The surface this nanobody covers on guanylate kinase from Spirochaetota is a patch of hydrophobic side chains on strands and a neighboring helix, bordered by loops, exposed backbone and charged residues. Every structure here is computed, and each reported effect rests on a model's assessment of the interface, with nothing measured.

The target sequence: MNQRNIIIISAPSGTGKSSIIQLLLKSNPGFAFSISTTTRSPRPGEKEGKDYYFVSEEEFKGMIDRDEFVEWAQVHGNYYGTTRREVKRILSQNLMCLLDIDVQGAVNILKIYPDAKAVFILPPSLSELKKRLLKRGDTSLDQIELRLENAKKELAYISYYHYFVVNDDLGKAVHMIQTHIHEN

The starting nanobody: QVQLQESGGGLVQAGGSLRLSCAASGTIFSISLMGWYRQAPGKERELVASIISSGFLIYADSVKGRFTISRDNAKNTVYLQMNSLKPEDTAVYYCAVKARSSLGGRRIYLYWGQGTQVTVSS

The two are predicted to dock like this:
Amino acid sequence: MNQRNIIIISAPSGTGKSSIIQLLLKSNPGFAFSISTTTRSPRPGEKEGKDYYFVSEEEFKGMIDRDEFVEWAQVHGNYYGTTRREVKRILSQNLMCLLDIDVQGAVNILKIYPDAKAVFILPPSLSELKKRLLKRGDTSLDQIELRLENAKKELAYISYYHYFVVNDDLGKAVHMIQTHIHEN
Amino acid sequence: QVQLQESGGGLVQAGGSLRLSCAASGTIFSISLMGWYRQAPGKERELVASIISSGFLIYADSVKGRFTISRDNAKNTVYLQMNSLKPEDTAVYYCAVKARSSLGGRRIYLYWGQGTQVTVSS
């Protein structure tokens, strides 16, 4: 298994990680995003094995007990995880495996896959991140402060990451990530 | 390989100041991160301050406004100016440098200094 084809991407909320991942996937047919396993019910239009692998909570907990996940978390009462099998599936196709993972999951994955490439996406500054969150207007001041505190906690983990990319210009950020992941 | 040499620790009264230095030497292609961590007896090592190659600065909340991280890229040296020191700042301070080695496949590694003791008396 070529662990150097595993790419971990982490970023504070509001940094534009989703836009970067979308453009990476669109621009690079050799990249694949891992299909998550979830206990959430499918929404209209979602397909098994394409959007998610949908399982029951009992199945998910059984998979935890059997050590089938490289990482998992509970979000808003539902479980989400990345299976070892899914990572192996992507790598067996000679594709770059993109993992959208928080800092805790990244630390755990790097223990399993020490040769994986970990990218941390940064805002230009914490003040700029605050401005972006305020500009959206759909988040209360209490929620903005919570997101900023979480961002500070995530920044304590940057020493685990190999590459640091400031997202000031989307195209430049994507180009820098492509340059880093094609380097040894 | 990369070697780190810390200096500037010692004993100081509360309210005093110290300046830590850490010089990186050896086979270095590039440095992506330089920082300071600390470990008090019986506690886990914690981030104090970091500076990444882009200039982005990170400070622990407990030291913000009192400590200033800076670097001299020509000397591969990072500094920590510690002002308004408190007894709670007493710890072994470790330099951390994440660097791409010029050996092998230019892999990126995290290097640690040996640590320098800072003791703040009340």
């Amino acid at each position: 298994m070529n662990q150097r084809n595993i790419i971990i991407i982490s970023a504070p909320s509001g940094t534009g990680k989703s836009s970067i991942i979308q453009l990476l996937l669109k621009s690079n047919p050799g990249f694949a995003f891992s299909i998550s396993t979830t206990t959430r019910s499918p929404r209209p239009g979602e397909k098994e094995g394409k959007d998610y692998y949908f399982v029951s909570e009992e199945e998910f907990k059984g998979m935890i007990d059997r050590d089938e996940f490289v990482e998992w978390a509970q979000v808003h009462g539902n479980y989400y995880g990345t299976t070892r099998r899914e990572v192996k599936r992507i790598l067996s196709q000679n594709l770059m495996c993109l993992l959208d993972i928080d800092v805790q999951g990244a630390v755990n994955i790097l223990k399993i896959y020490p040769d994986a490439k970990a990218v941390f996406i940064l805002p230009p500054s914490l003040s700029e991140l605050k401005k972006r969150l305020l500009k959206r207007g759909d988040t209360s001041l209490d929620q903005i402060e919570l997101r900023l505190e979480n961002a500070k906690k995530e920044l304590a983990y940057i020493s685990y990451y190999h590459y640091f990319v400031v997202n000031d210009d989307l195209g430049k950020a994507v180009h820098m990530i492509q340059t880093h992941i094609h380097e040894n | 390989q990369v070697q780190l040499q810390e200096s500037g620790g010692g004993l100081v009264q509360a309210g005093g100041s110290l300046r830590l230095s850490c010089a990186a030497s050896g086979t270095i292609f590039s440095i992506s991160l330089m920082g300071w961590y600390r470990q008090a007896p019986g506690k886990e090592r914690e981030l104090v301050a970091s500076i990444i190659s882009s200039g982005f600065l990170i400070y622990a909340d407990s030291v913000k406004g009192r400590f200033t991280i800076s670097r001299d890229n020509a000397k591969n040296t990072v500094y920590l100016q510690m002002n308004s020191l408190k007894p709670e700042d007493t710890a072994v301070y470790y330099c951390a440098v994440k660097a791409r080695s010029s050996l092998g496949g230019r892999r990126i590694y995290l290097y640690w200094g040996q640590g320098t003791q800072v003791t703040v008396s009340s």

Numbering runs sequentially along each chain, with no antibody scheme. At the start, the binder's CDR1 and CDR2 loops cover target L122, L155, I158 and F164, while CDR3 lies along target S159 to Y163. Each trial edits the parent sequence, meaning the best design so far, and is compared with it.

## Trial 1: S54T

Binder S54, in CDR2, only grazes target V166. If S54T were made, would binding suffer? No, it is predicted to hold steady, and the edit is not kept. Threonine's extra methyl group brings the residue against target F164 and V166, but the added contact yields no clear benefit.

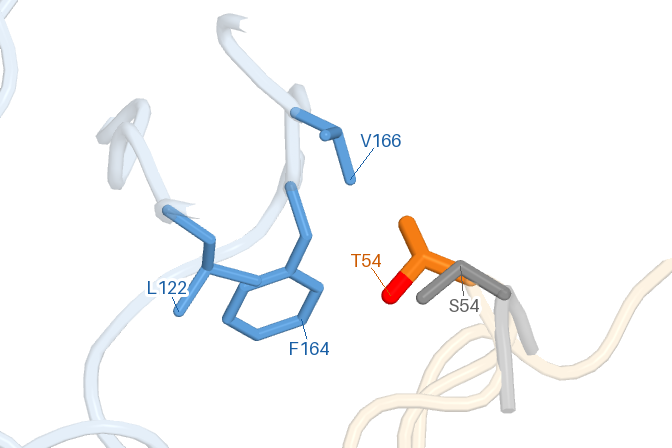
S54T beside target L122, F164 and V166, with the old side chain in gray, the new one in orange and target residues in blue. These views use one predicted model apiece and draw its polar contacts as dashes; only those that persist from model to model count as bonds in the text.

## Trial 2: I108F

In CDR3, binder I108 rests against target H162 and Y163. Does I108F disrupt the association? Yes, predicted binding weakens, and the parent sequence stays. The model cannot place the variant reliably. A broad aromatic ring may fit poorly against the two target rings.

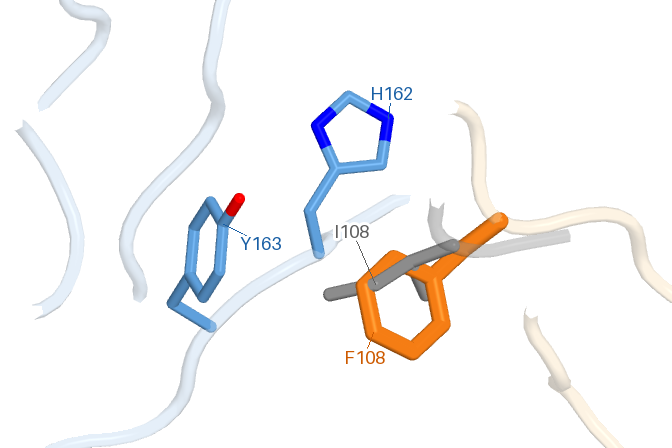
I108F with target H162 and Y163.

## Trial 3: F56M and L110G

Binder F56, in CDR2, lies against target L122, P124, S125 and L155, while L110 in CDR3 meets target S159. With F56M and L110G, which way would binding move? Sharply downward, the model predicts, so neither is kept. No dependable arrangement emerges. Losing the ring and losing the leucine side chain could each cost packing, and this trial cannot separate them.

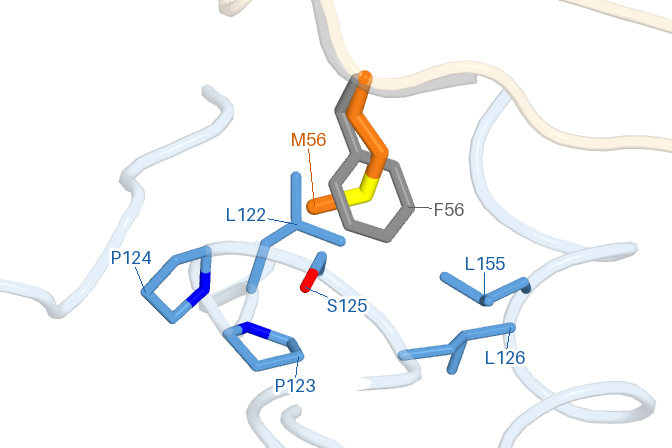
F56M, laid onto the earlier design's pose, with target L122 to L126 and L155.

## Trial 4: S32Y

Binder S32, in CDR1, touches target F164. Would binding suffer with S32Y? Yes, it is predicted to suffer badly, and serine stays. The variant's position on the target is uncertain. One possibility is that tyrosine's wide, rigid ring cannot settle beside F164.

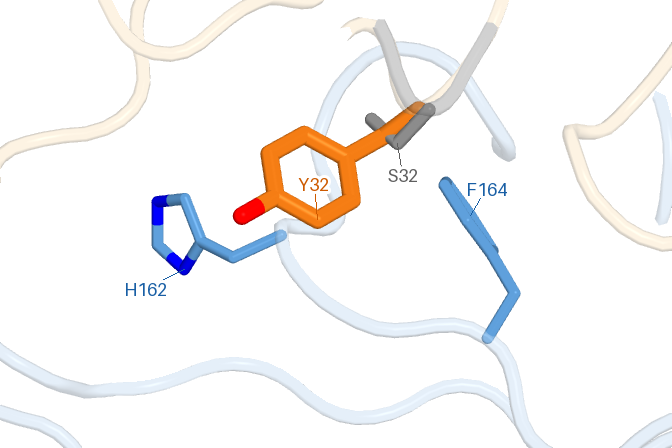
S32Y with target H162 and F164.

## Trial 5: R100Q and R106S

In CDR3, binder R100 brushes target Y163, E183 and N184, and binder R106 just reaches N184. Do R100Q and R106S disrupt the association? Yes, the computed association is weaker, and the pair is dropped. There is no trustworthy model of this complex. Removing positive charge near target E183 might matter, but such light contacts explain little.

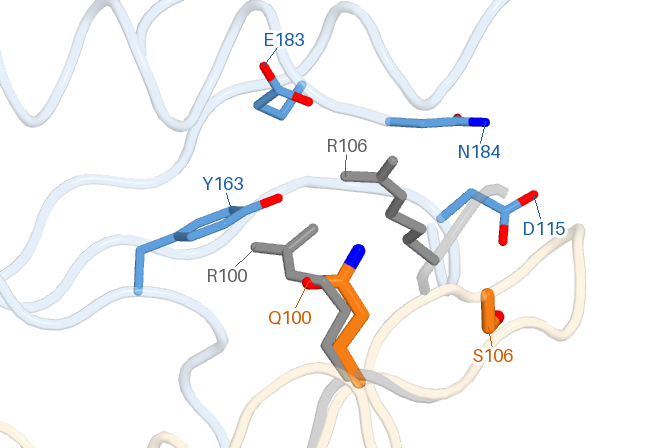
R100Q and R106S, laid onto the earlier design's pose, with target D115, Y163, E183 and N184.

## Trial 6: S32R and I108P

Binder S32 sits against target F164, and binder I108 against target H162 and Y163. If the parent sequence acquires S32R and I108P, where does binding go? Upward, by prediction, and both edits are carried forward.

R32 keeps the F164 contact and adds a salt bridge to target E183, while P108 still meets H162 and Y163. Binder R100 also forms a salt bridge with E183 and a hydrogen bond to the backbone of target N184. Binder R107 no longer sits near the like charge of target R4, though binder K98 loses some packing. Better charge pairing and a proline-stiffened loop are both plausible reasons, and neither edit can take sole credit.

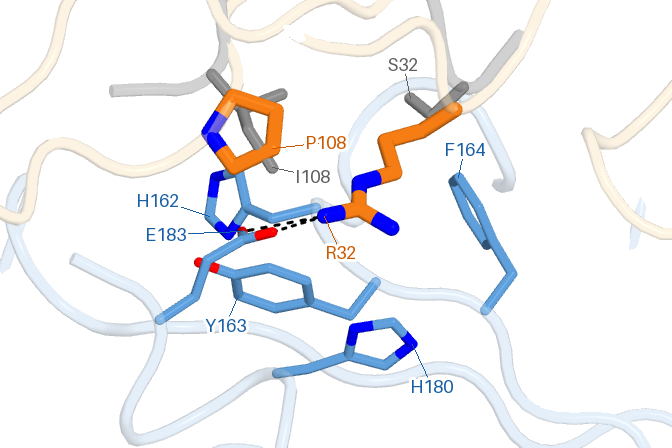
S32R and I108P with target H162, Y163, F164, H180 and E183.

## Trial 7: F56N and R100S

Binder F56 now covers target L122 to S125 and L155, and binder R100 holds target E183 and N184. If F56N and R100S were made, would binding suffer? Yes, a large loss is predicted, and both are discarded. The model finds no convincing placement. Either a small polar residue on a greasy patch or the loss of a salt bridge could be responsible.

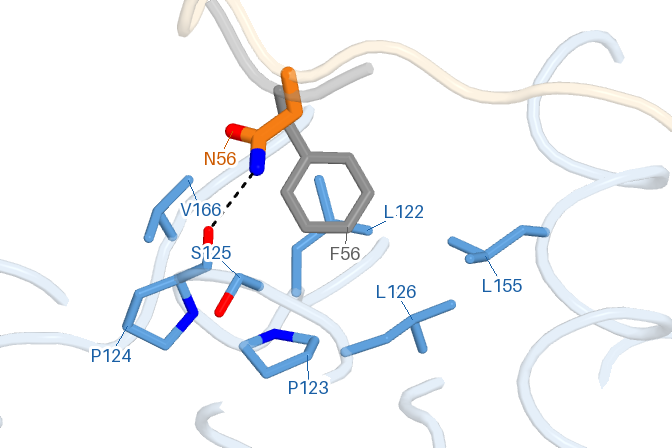
F56N with target L122 to L126, L155 and V166.

## Trial 8: L33K and G104L

Binder L33, in CDR1, nestles against target I158 and F164, while G104 in CDR3 skims target R4 and N184. Do L33K and G104L disrupt the association? Yes, severely in the prediction, so the parent sequence stands. The bound arrangement is unresolved. Lysine may bury a charge among hydrophobic residues, and leucine may restrict a loop that relies on glycine's flexibility.

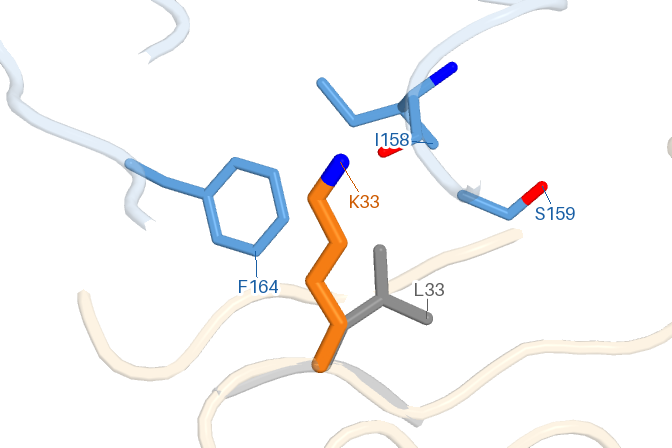
L33K, laid onto the earlier design's pose, with target I158, S159 and F164.

## Trial 9: I52F

Binder I52, in CDR2, leans on target F164. Which direction would binding take with I52F? Steeply downward, according to the model, and isoleucine stays. No reliable contacts can be read from the variant. Both side chains are hydrophobic, so the likely trouble is the ring's size and shape.

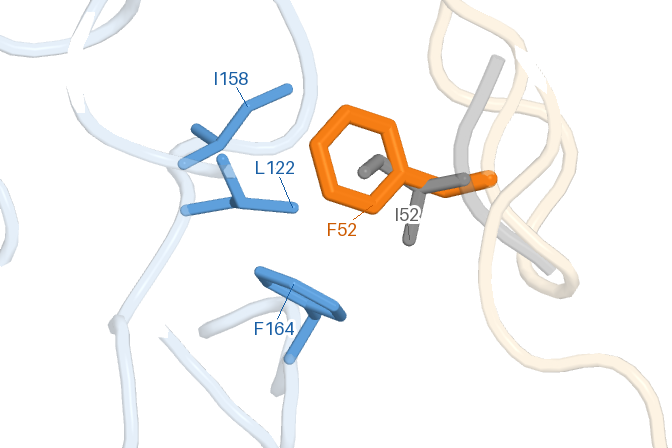
I52F with target L122, I158 and F164.

## Trial 10: L110M

Binder L110 lies against target S159. Would L110M make binding suffer? Yes, predicted binding falls, and the edit is left behind. Methionine still touches S159, but the hydrogen bond from binder framework residue Y37 to that serine disappears. The longer side chain may disturb its neighbor's geometry.

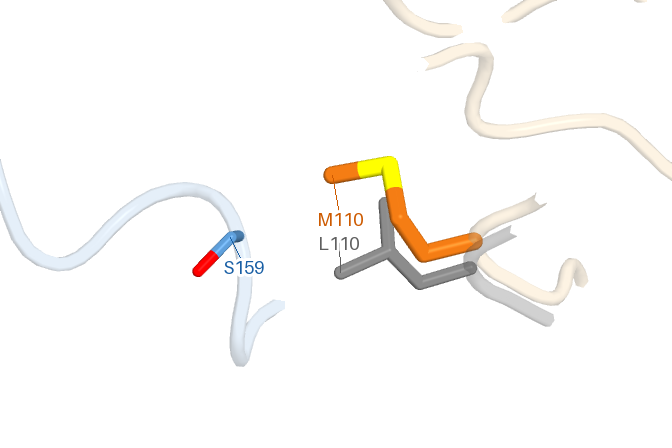
L110M with target S159.

## Trial 11: F56L

Binder F56 spans target L122 to S125 and L155. Does F56L disrupt the association? Yes, the predicted association is far weaker, and phenylalanine remains. The model cannot settle on a placement. This lone edit suggests that hydrophobicity is not enough here, and that the patch needs the ring's reach or flat face.

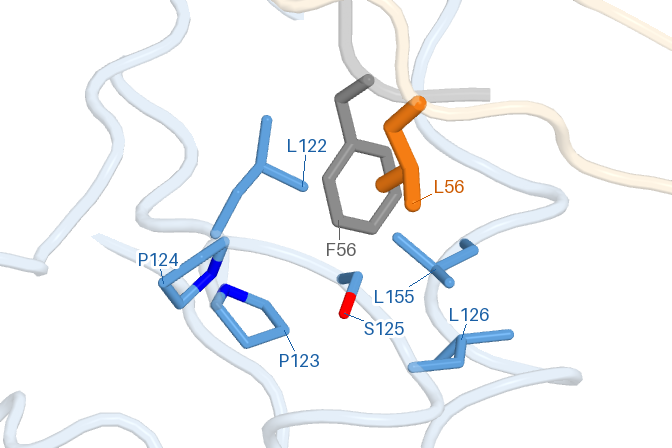
F56L with target L122 to L126 and L155.

## Trial 12: F56E and R107K

Binder F56 covers that same patch. In CDR3, R107 lies against target H162 and Y163 and hydrogen-bonds to H162 and the backbone of P114 and A116. Where would F56E and R107K send binding? Far downward, the model says, and neither is kept.

E56 makes only glancing contact with target L122, P124 and V166. K107 keeps the P114 bond and touches target D115 and H162, but loses the other hydrogen bonds. A charge on the hydrophobic patch is a likely cause, though the lysine may contribute.

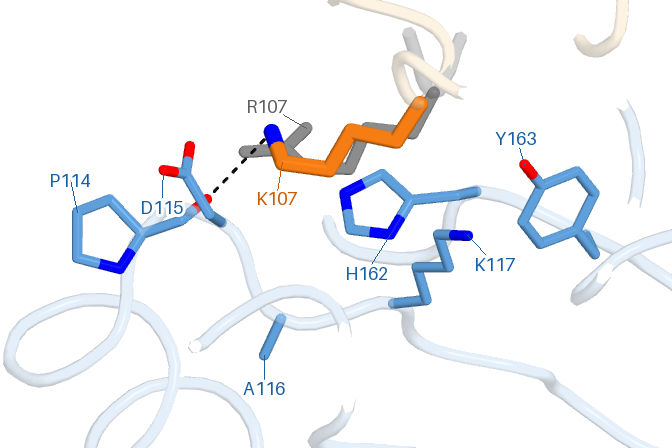
R107K with target P114 to K117, H162 and Y163.

## Trial 13: G105S and L110Y

Binder G105, in CDR3, lightly contacts target R4, E183 and N184, and binder L110 meets target S159. If G105S and L110Y were made, would binding suffer? Yes, a heavy loss is computed, and both are dropped. The complex is too uncertain to inspect. Tyrosine could crowd S159, or serine could alter the loop's turn.

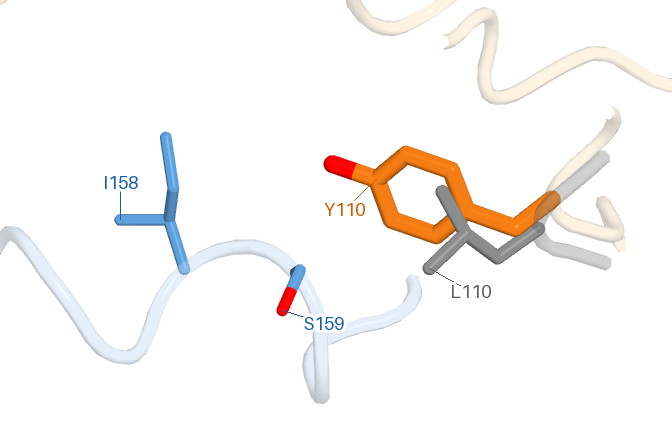
L110Y with target I158 and S159.

## Trial 14: S53D and R100Q

Binder S53, in CDR2, has no consistent target contact, while binder R100 pairs with target E183 and bonds to the N184 backbone. Do S53D and R100Q disrupt the association? No, it is predicted to strengthen, and both join the parent sequence.

D53 merely brushes target F164, and Q100 gives up the salt bridge and hydrogen bond for faint contact with target Y163, E183 and N184. The contacts do not explain the gain. R100Q also appears in the losing pair of trial 5, so its own effect remains unclear.

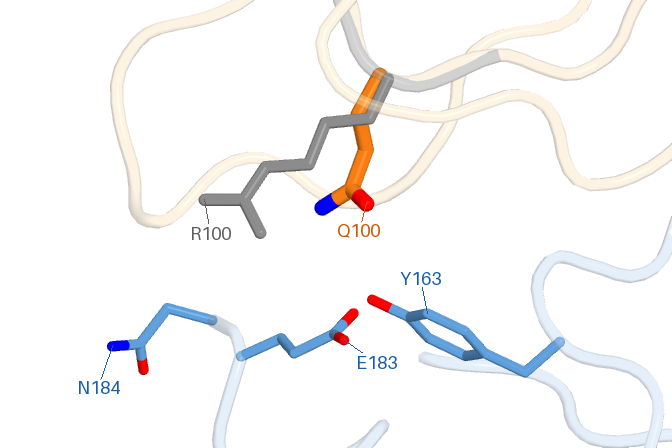
R100Q with target Y163, E183 and N184.

## Trial 15: R107N

Binder R107 now presses on target K117 and H162, with hydrogen bonds to H162 and the backbone of P114 and A116. Which way would binding move with R107N? Upward, the model predicts, and the edit is carried forward. N107 retains just the A116 backbone bond and the packing against H162. A short, neutral amide may preserve the useful bond while removing a positive charge from beside K117.

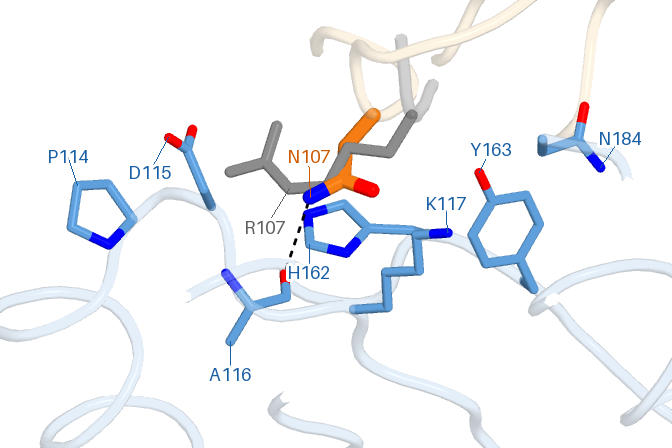
R107N with target P114 to K117, H162, Y163 and N184.

## Trial 16: L33F

Binder L33 sits on target I158 and F164. Would binding suffer with L33F? No, it is expected to stay about level, and the parent sequence keeps leucine. F33 holds those contacts and reaches target S159, while binder Y37 loses its hydrogen bond to that serine. The gain and loss may cancel.

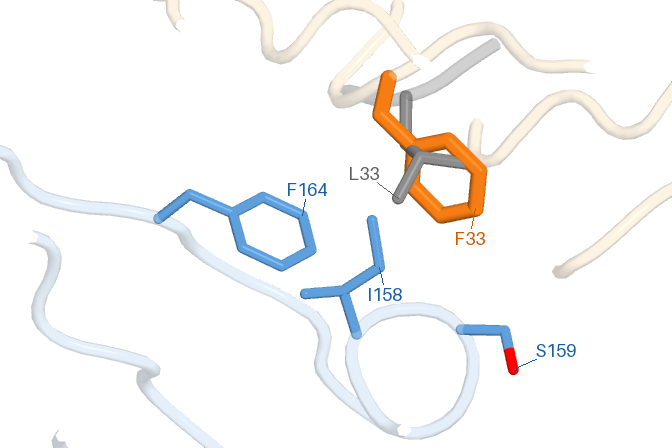
L33F with target I158, S159 and F164.

## Trial 17: S54Y and N107T

Binder S54 grazes target V166, and binder N107 touches target H162 and bonds to the A116 backbone. Do S54Y and N107T disrupt the association? Yes, modelled binding drops sharply, and neither stays.

Y54 settles against V166 and binder I52 gains contact with target I158, but T107 keeps only the H162 contact. Threonine may be too short to reach A116, although a cost from the bulky tyrosine cannot be excluded.

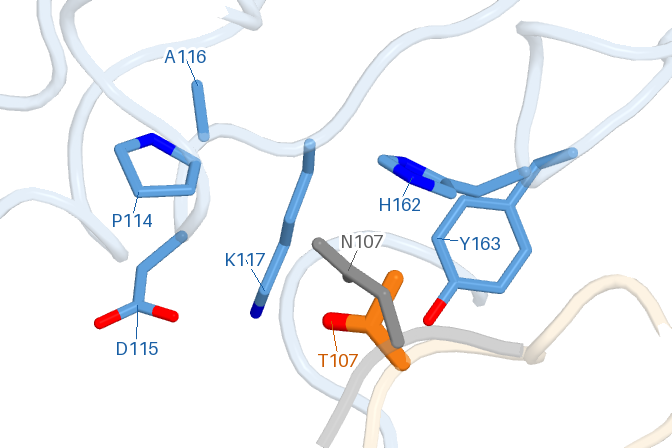
N107T with target P114 to K117, H162 and Y163.

## Trial 18: P108A

Binder P108 fits against target H162 and Y163. If the parent sequence acquires P108A, where does binding go? A long way down in the prediction, so proline stays. Alanine hardly reaches H162 and loses Y163. Proline's ring probably supplies needed packing and may also hold the loop in shape.

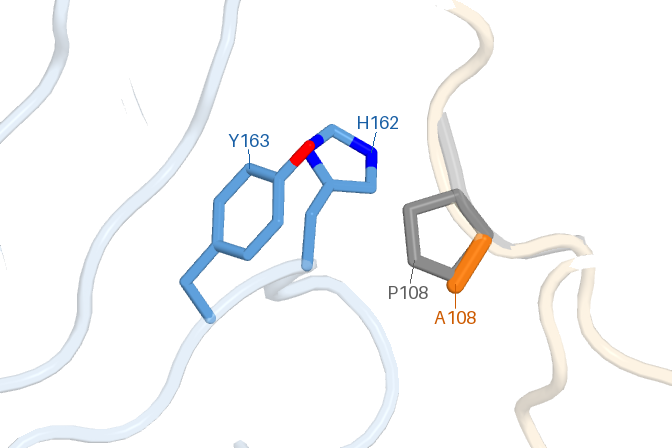
P108A with target H162 and Y163.

## What this target wants

The best design overall comes from trial 15 and carries S32R, S53D, R100Q, R107N and I108P. Its interface is modelled with confidence, and its predicted binding is far better than that of the starting nanobody.

Its sequence: QVQLQESGGGLVQAGGSLRLSCAASGTIFSIRLMGWYRQAPGKERELVASIIDSGFLIYADSVKGRFTISRDNAKNTVYLQMNSLKPEDTAVYYCAVKAQSSLGGRNPYLYWGQGTQVTVSS

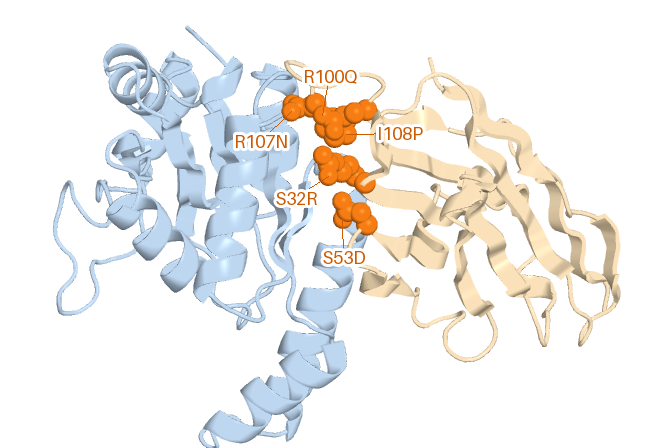
The whole final complex, with the target in pale blue, the binder in pale orange and side chains that differ from the start as orange spheres.

The predictions favor a closely fitted hydrophobic center. Binder F56 supplies an aromatic ring over target L122, P124 and S125, and every variant replacing it fares far worse. Binder I52 suits target L122 and F164 better than phenylalanine does, while position 33 accepts leucine or phenylalanine against target I158 and F164. Beside them, the best design lays a flexible arginine at position 32 along target Y163 and F164.

In CDR3, the predictions favor proline at 108 against target H162 and Y163, a neutral asparagine at 107 bonding to the target A116 backbone, and leucine at 110, which leaves binder Y37 bonded to target S159. Other contacts persist but go untested: binder I58 on target L155 and I158, binder D61 paired with target K152, and binder K98 bonded to the backbone of target S159 and Y161.

The predictions argue against aromatic rings at binder positions 32, 52 and 108, shrinking 108 to alanine, and replacing F56 or L110. On the weaker evidence of paired edits, they also discourage a charge at 33 and losing the backbone bond from 107. On this surface, they favor a side chain of the right shape over one that simply touches more.